# Shaping a nanobody interface against ribosomal protein L7Ae

The target is ribosomal protein L7Ae from *Lutispora thermophila*, a member of a family of RNA-binding proteins. Its site comprises an exposed β-strand, the helices on either side and the adjoining loops. No binding is measured here: every structure and outcome is a computational prediction.

Target sequence: MLGMAYKAGQVVTGEDTTRNAIRKNRVKLLIIAEDASDNTKKRFINSSVYYNVPYVICLTKIEMSRSLGQKIRSVAGIIDEGIAKYLMNLVENCV

Starting nanobody: QVQLVESGGGSVQAGGSLRLSCAASGSDFSRYIMGWYRQAPGKQRELVAAIIDPDTTNYADFVKGRFTISRDNAKNTVYLQMNSLKPEDTAVYYCKAIDLYRGPIGGRYNYWGQGTQVTVSS

Predicted structure:
Amino acid sequence: MLGMAYKAGQVVTGEDTTRNAIRKNRVKLLIIAEDASDNTKKRFINSSVYYNVPYVICLTKIEMSRSLGQKIRSVAGIIDEGIAKYLMNLVENCV
Amino acid sequence: QVQLVESGGGSVQAGGSLRLSCAASGSDFSRYIMGWYRQAPGKQRELVAAIIDPDTTNYADFVKGRFTISRDNAKNTVYLQMNSLKPEDTAVYYCKAIDLYRGPIGGRYNYWGQGTQVTVSS
């Protein structure tokens, strides 16, 4: 799901890219890796609260990289609202 | 799972101060992001301040250093110290708790208090 959405431009990754997308109100769901650094978690949680973006702490960096077909990533921002709603129902069991 | 009770609201003259408190009960308080929001008549509810821990806070631009959010995890309480109050600060102030790990997914896993009125006279 994430890998195809990424190639279609429906997911952003990388800390700087994702933060910019959050500020521009493009992100409908933010996924923060479970093993992201405390600094990364706090920065993105703060941004999510400030911009009123739903987020979840779910997946390891390795699991996220495997889903995206990309190198190790700490965060993924879901751009498409339909995909975000679908993923929210799936990730409720992450915590 | 979390119940929030605000207190400390009231009427003050412009330039005055108030300290809002929000007592939480139920679940592990340290697991929540705590925030203060406000809603003036005819307006949408807006963020005032939020706190994860003492080193990680957010303030809305209109606060401009006048308010300070803090939390005491031993007392399960979050505070908003409001200084240099202006008539524009008149609103109902709401306490909010957001589950740190799940965030505000679809409006779930976050909890609101009933609100406390703050009225600032010119």
């Amino acid at each position: 799901m994430l890998g195809m959405a990424y190639k279609a431009g429906q997911v952003v990754t990388g800390e700087d890219t994702t933060r910019n997308a959050i500020r521009k109100n493009r992100v409908k769901l933010l996924i923060i890796a479970e093993d992201a650094s405390d600094n990364t978690k706090k920065r993105f949680i703060n941004s999510s609260v400030y911009y009123n973006v739903p987020y979840v702490i779910c997946l390891t960096k390795i699991e996220m990289s495997r889903s995206l077909g990309q190198k190790i990533r700490s965060v993924a921002g879901i751009i498409d609202e339909g995909i975000a709603k679908y993923l929210m129902n799936l990730v409720e069991n992450c915590v | 799972q979390v119940q929030l009770v605000e207190s400390g609201g009231g009427s003050v003259q412009a330039g005055g101060s108030l300290r809002l408190s929000c007592a939480a009960s139920g679940s592990d308080f340290s697991r929540y992001i705590m925030g203060w929001y406000r809603q003036a008549p005819g307006k949408q509810r807006e963020l005032v301040a939020a706190i994860i821990d003492p080193d990680t806070t957010n303030y809305a631009d209109f606060v401009k250093g006048r308010f300070t959010i803090s939390r005491d995890n031993a007392k399960n309480t979050v505070y908003l110290q409001m200084n240099s109050l202006k008539p524009e600060d008149t609103a109902v102030y709401y306490c909010k708790a957001i589950d740190l790990y799940r965030g505000p997914i679809g409006g779930r896993y976050n909890y609101w208090g009933q609100g406390t009125q703050v009225t600032v006279s010119s």

Residues are numbered sequentially along each chain, not by an antibody scheme. Replacements are always in the nanobody. Each variant is compared with the parent sequence, the best design up to that point, and its replacements are kept only if it ranks better.

Initially, the nanobody's CDR2 meets the target helix bearing Lys42, Ile45 and Asn46, while CDR3 follows the target strand from Tyr55 to Ile57 and reaches Met88 and Glu92 on the other helix.

## The loop contacts with the strand and helices

The variant with L100I and R108I ranks worse. In the parent, Leu100 rests against target Ile45 and hydrogen-bonds through its backbone to Tyr55, while Arg108 forms a salt bridge with target Glu92. Isoleucine cannot supply that charge, but the variant has no reliable modelled placement, and neither replacement can be singled out.

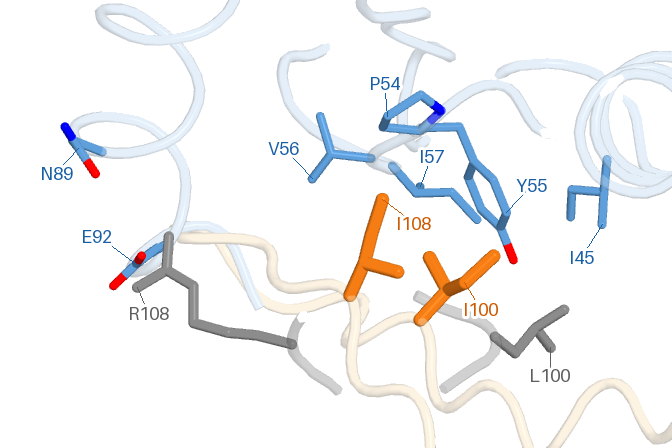
L100I and R108I near target Ile45, Tyr55 and Glu92, overlaid on the parent's pose, with old side chains gray, new ones orange and target residues blue. Here and below, any dashes link polar atoms that lie close in one sampled model; the text counts only contacts that most of the models share.

T56I alone underperforms in silico. The nanobody's Thr56 lies against target Lys42, and with isoleucine the docking becomes uncertain. Exchanging a hydroxyl for a larger hydrocarbon group may suit this polar stretch of helix poorly.

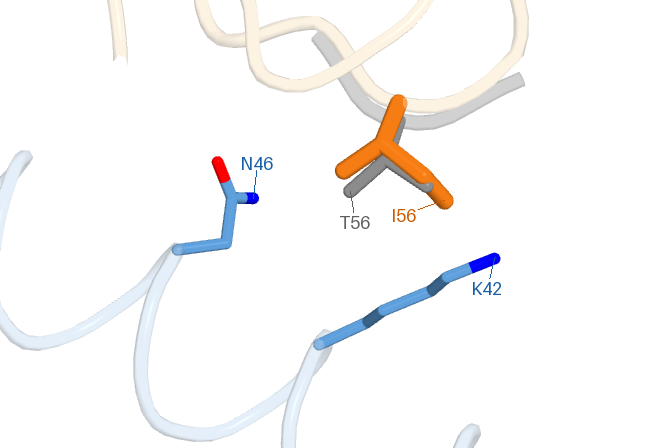
T56I beside target Lys42 and Asn46.

Together, N58M, Y59K, L100Q and P104K are predicted to be damaging. The parent's Asn58 hydrogen-bonds to both the side chain and backbone of target Asn46, a role methionine cannot fill. Tyr59 only grazes target Tyr50, while Leu100 and Pro104 provide nonpolar contact with target Ile45, Pro54 and Tyr55. No dependable pose emerges to separate these effects.

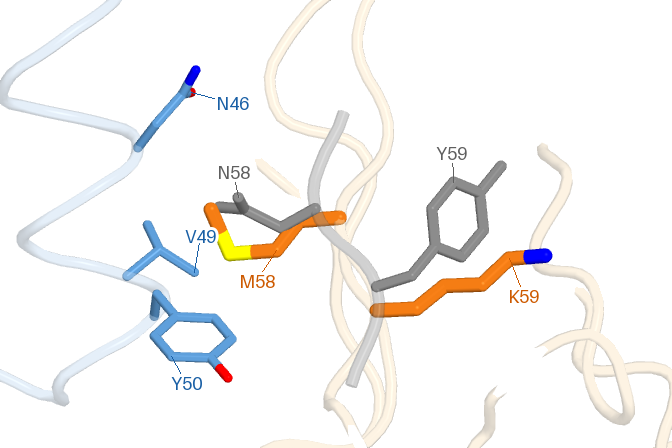
N58M and Y59K near target Asn46, Val49 and Tyr50.

Computed binding also goes down with T56S, T57Y, R102K and Y109A. Apart from Thr56 against target Lys42, the replaced residues make only glancing contacts in the parent. Those contacts do not explain the result, and the variant's placement is uncertain.

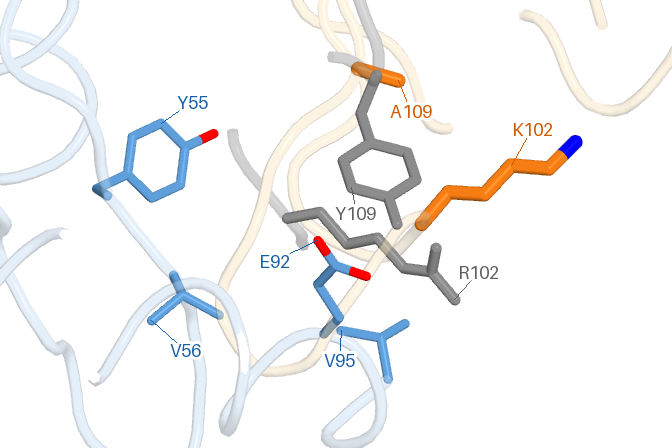
R102K and Y109A overlaid on the parent's pose, near target Tyr55, Val56, Glu92 and Val95.

The single replacement R102E ranks worse. Arg102 only brushes target Tyr55, Val56, Glu92 and Val95, yet the glutamate variant cannot be docked with confidence. Repulsion from Glu92 is a plausible cause, since even a loosely contacting residue feels nearby charges.

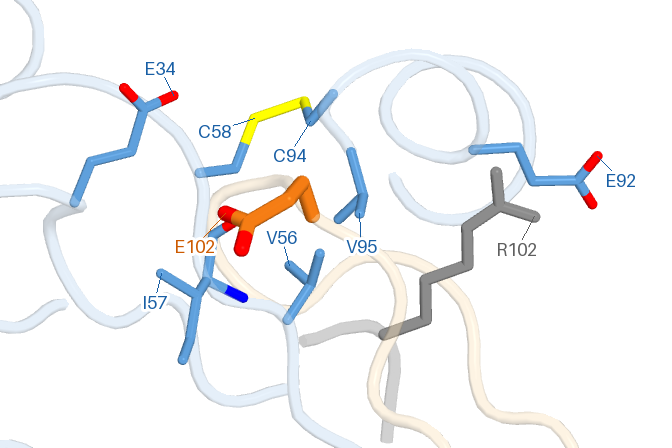
R102E overlaid on the parent's pose, near target Val56, Glu92 and Val95.

## CDR3 along the target strand

With Y101R and N110S, the design ranks far better and becomes the parent sequence. Tyr101 lies against target Ile57 and Val95 and pairs its backbone with that of Ile57. Arg101 gives up the Val95 contact, keeps both interactions with Ile57 and adds a salt bridge to target Glu34. Elsewhere, Ile98 gains contact with target Val49, and the backbone of Asp99 bonds to target Tyr55. Position 110 has no persistent contact before or after, so arginine is the likelier contributor, although it is not tested alone.

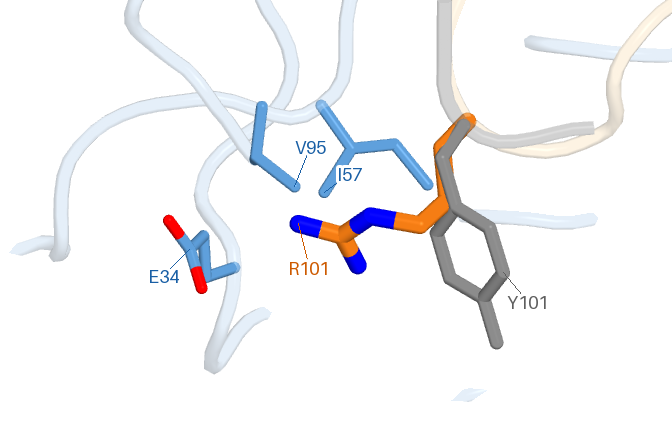
Y101R with target Glu34, Ile57 and Val95.

The combination T56I, L100V, R101Y and R108P underperforms by a wide margin. It removes the arginines paired with target Glu34 and Glu92, repeats the isoleucine at position 56 and puts a β-branched residue where Leu100's backbone bonds to target Tyr55. Any of these could contribute, and no trustworthy pose is found.

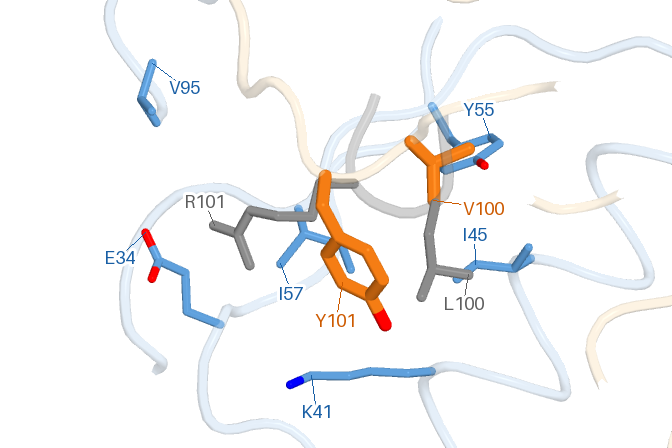
R101Y and L100V overlaid on the parent's pose, near target Glu34, Ile45, Tyr55 and Ile57.

I33V, L100K, R102Y and P104L are jointly predicted to be advantageous, and all pass into the parent sequence. Val33, in CDR1, has less contact with target Ile45 and Tyr55 than isoleucine does, while Lys100 preserves the backbone bond to Tyr55. Tyr102 loses arginine's hydrogen bond to the target Glu92 backbone but lies against Val56 and Val91. Where Pro104 merely grazes target Pro54, leucine settles against Asn52 and Val53. Broader packing may outweigh the accompanying loss of Arg108's salt bridge, but the gain belongs to the set.

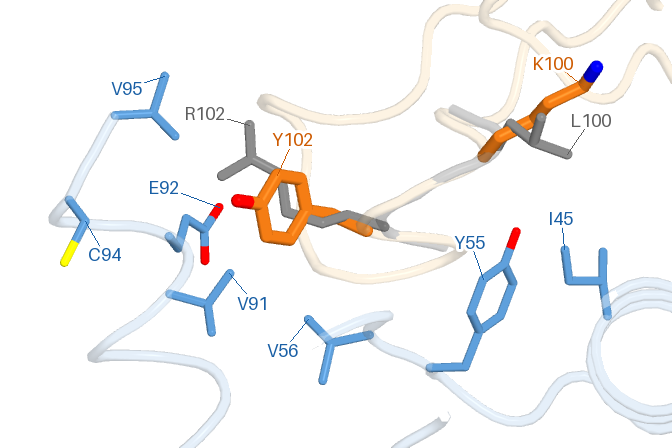
R102Y and L100K near target Ile45, Tyr55, Val56 and Val91.

Y59L, D99H, G103A and R108Y lower computed binding. His99 and Ala103 preserve the backbone bonds to target Tyr55, and alanine adds side-chain contact there. However, Tyr108 loses arginine's hydrogen bonds to the backbone of target Glu92 and Val95, and Leu59 no longer reaches target Tyr50. The nanobody's Thr57 and Asp61 also lose bonds to target Asn46 and Tyr50, suggesting a looser hold on both helices.

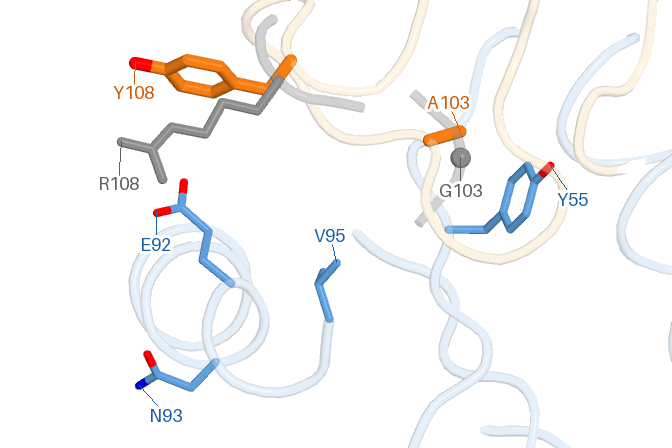
G103A and R108Y with target Tyr55, Glu92 and Val95.

A variant carrying I52H, N58Y, D99S and R101F ranks far worse. The parent's Ile52 sits against target Lys42, Ile45 and Asn46, and Asn58 bonds to Asn46, so rings at both positions may crowd the helix. Asp99 bonds through its backbone, which serine could also do, but Phe101 cannot pair with target Glu34. Without a credible pose, these explanations remain tentative.

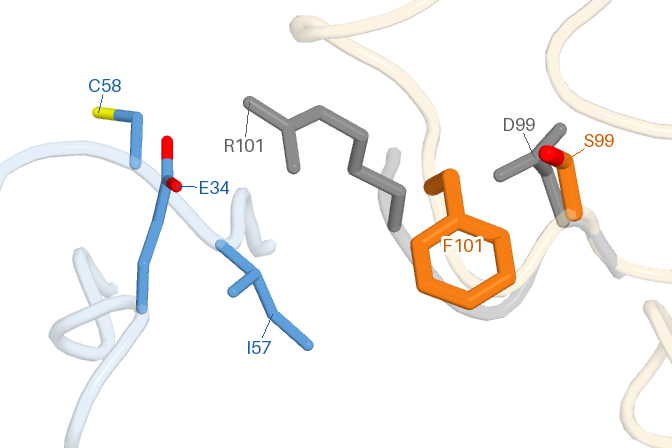
R101F and D99S overlaid on the parent's pose, near target Glu34 and Ile57.

## CDR3 between the strand and the Glu92 helix

Y102R outperforms the parent in silico and is carried forward. The restored arginine keeps tyrosine's contacts with target Val56 and Val91 and adds a salt bridge to Glu92, although some neighboring contacts shift, including the loss of Lys100's backbone bond. Its hydrocarbon stem and charged tip appear well matched to this mixed surface, consistent with the R102E result. The earlier gain therefore probably did not depend on tyrosine.

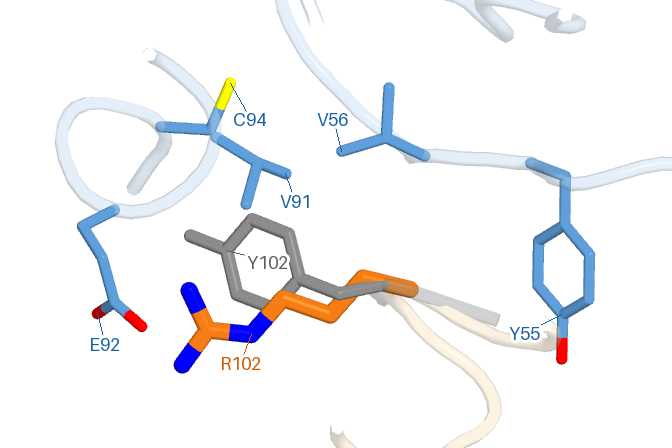
Y102R with target Val56, Val91 and Glu92.

Computed binding falls with L104N and R108P. In this parent, Leu104 nestles among target Val49, Asn52, Val53 and Tyr55. Asparagine hydrogen-bonds to the backbone of target Ser48 and Val53 but keeps only the Val53 packing. Pro108 loses arginine's bond to the target Met88 backbone. The new polar bonds seem insufficient to offset the combined losses.

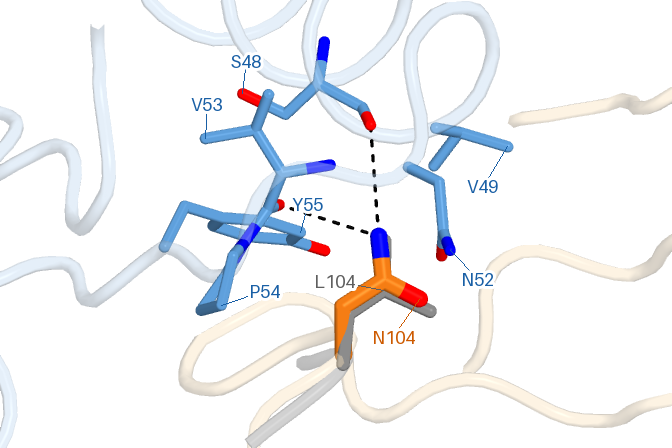
L104N among target Ser48, Val49, Asn52, Val53 and Tyr55.

I98L, R101L, R108T and Y109N are predicted to be severely damaging. In the parent, Ile98 contacts target Val49 and Tyr55, Arg101 and Arg108 bond to the backbone of target Val95 and Met88 respectively, and Tyr109 engages target Val91 and Glu92. Several polar groups are removed or shortened at once, and the complex can no longer be modelled reliably.

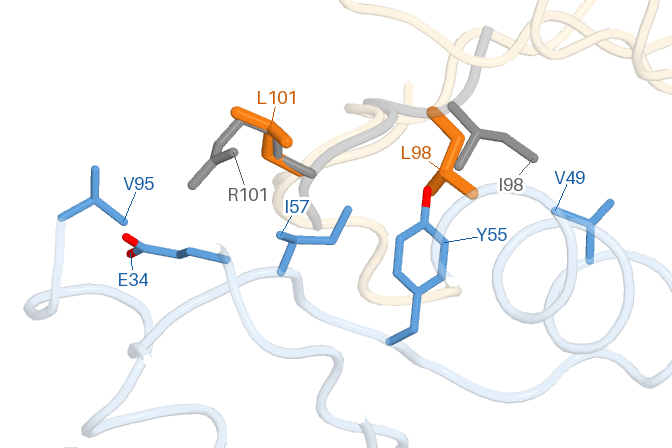
R101L and I98L near target Glu34, Val49, Tyr55, Ile57 and Val95.

On its own, Y109I ranks worse. Tyrosine lies against target Val91 and hydrogen-bonds to Glu92, whereas isoleucine makes no lasting contact. The position apparently benefits from both the reach of the ring and its hydroxyl.

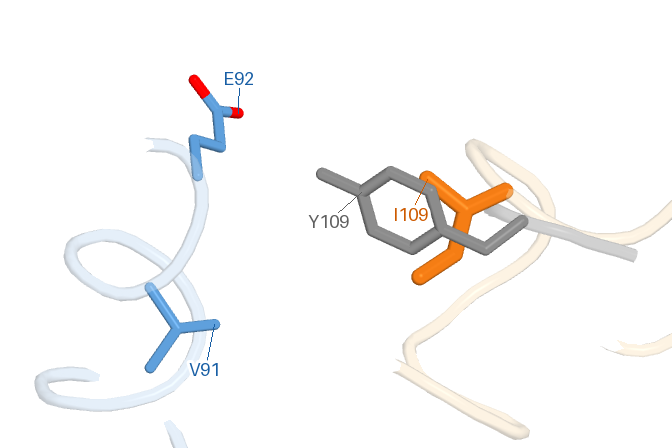
Y109I beside target Val91 and Glu92.

## The helical flanks of the site

With T56S, R102G, I105L and R108L, computed binding drops sharply. Ser56 loosens the contact with target Asn46. Gly102 forfeits the packing against target Val56 and Val91 and the salt bridge to Glu92. Leu105 keeps target Met88 but loses Val91, and Leu108 loses the bond to the Met88 backbone. The contacts thin on both flanks, so the cost is probably shared.

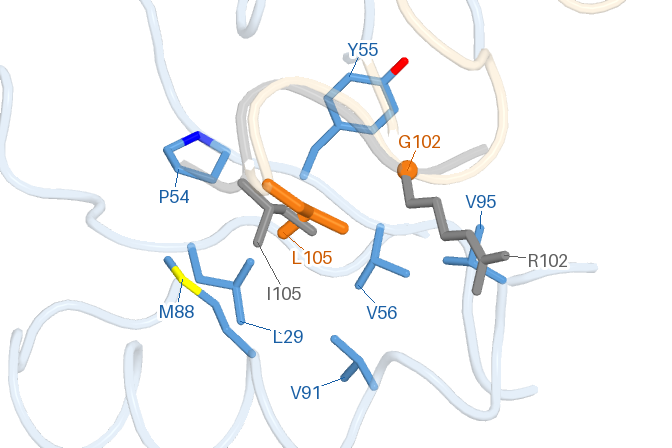
I105L and R102G near target Val56, Met88 and Val91.

Y59F is predicted to be tolerated, ranking about level with the parent, which is retained. Either ring only skims target Tyr50, suggesting that the hydroxyl contributes little.

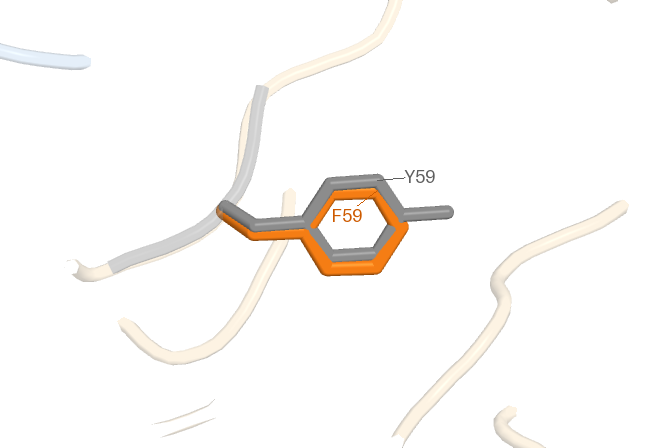
Y59F, with no target residue close enough to be drawn.

N58S, R101Y, L104N and I105N together rank far worse. Ser58 loses the hydrogen bonds to target Asn46, while Tyr101 keeps its backbone pairing with target Ile57 but trades a hydrogen bond to Val95 for packing. Asn104 again exchanges nonpolar contacts for bonds to the target backbone, and Asn105 loses target Val91. Backbone pairing alone appears unable to compensate for these side-chain losses.

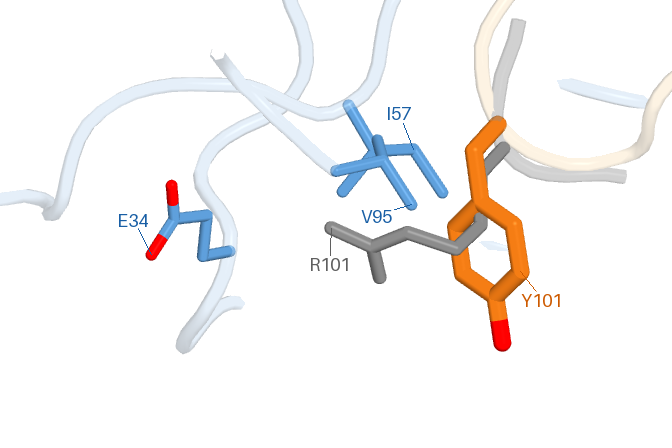
R101Y with target Glu34, Ile57 and Val95.

## The assembled interface

The best design is the Y102R variant, which differs from the start by I33V, L100K, Y101R, P104L and N110S. It ranks far better than the starting nanobody, and its interface is predicted with confidence.

Final sequence: QVQLVESGGGSVQAGGSLRLSCAASGSDFSRYVMGWYRQAPGKQRELVAAIIDPDTTNYADFVKGRFTISRDNAKNTVYLQMNSLKPEDTAVYYCKAIDKRRGLIGGRYSYWGQGTQVTVSS

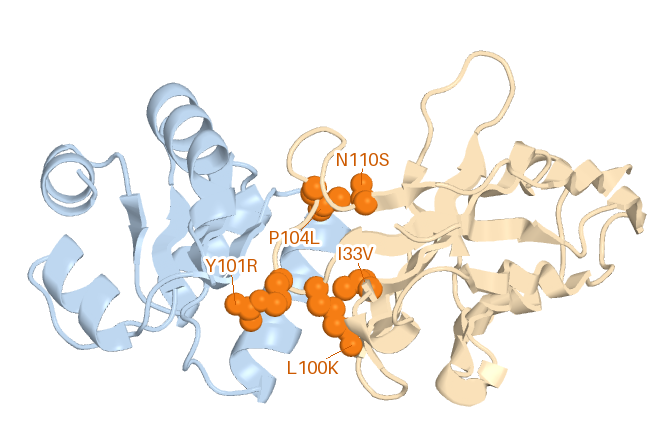
The final complex, with the target pale blue, the nanobody pale orange and side chains that differ from the start shown as orange spheres.

## What L7Ae asks of a binder

The predictions favor a CDR3 whose backbone, at positions 99, 101 and 103, hydrogen-bonds to target Tyr55 and Ile57. Around it, they favor nonpolar side chains: Ile98 and Leu104 by target Val49 and Tyr55, and Ile105 against target Met88 and Val91.

Long side chains with polar tips suit the surroundings of target Glu92. Arg102 and Tyr109 have the clearest support, from single replacements. Arg101 and Arg108 are supported only by combined changes, and both bond to the target backbone in the final model, where Arg101's earlier salt bridge to Glu34 is no longer evident.

On the other helix, the models favor Ile52 for packing, Asp53 opposite target Lys42, and compact polar Thr56 and Asn58 beside target Asn46. Position 59 accepts either tyrosine or phenylalanine.

The predictions argue against an acidic residue at 102 and against isoleucine at 56 or 109. Less directly, they discourage asparagine at 104 or 105 and the removal of Asn58, Arg101 or Arg108.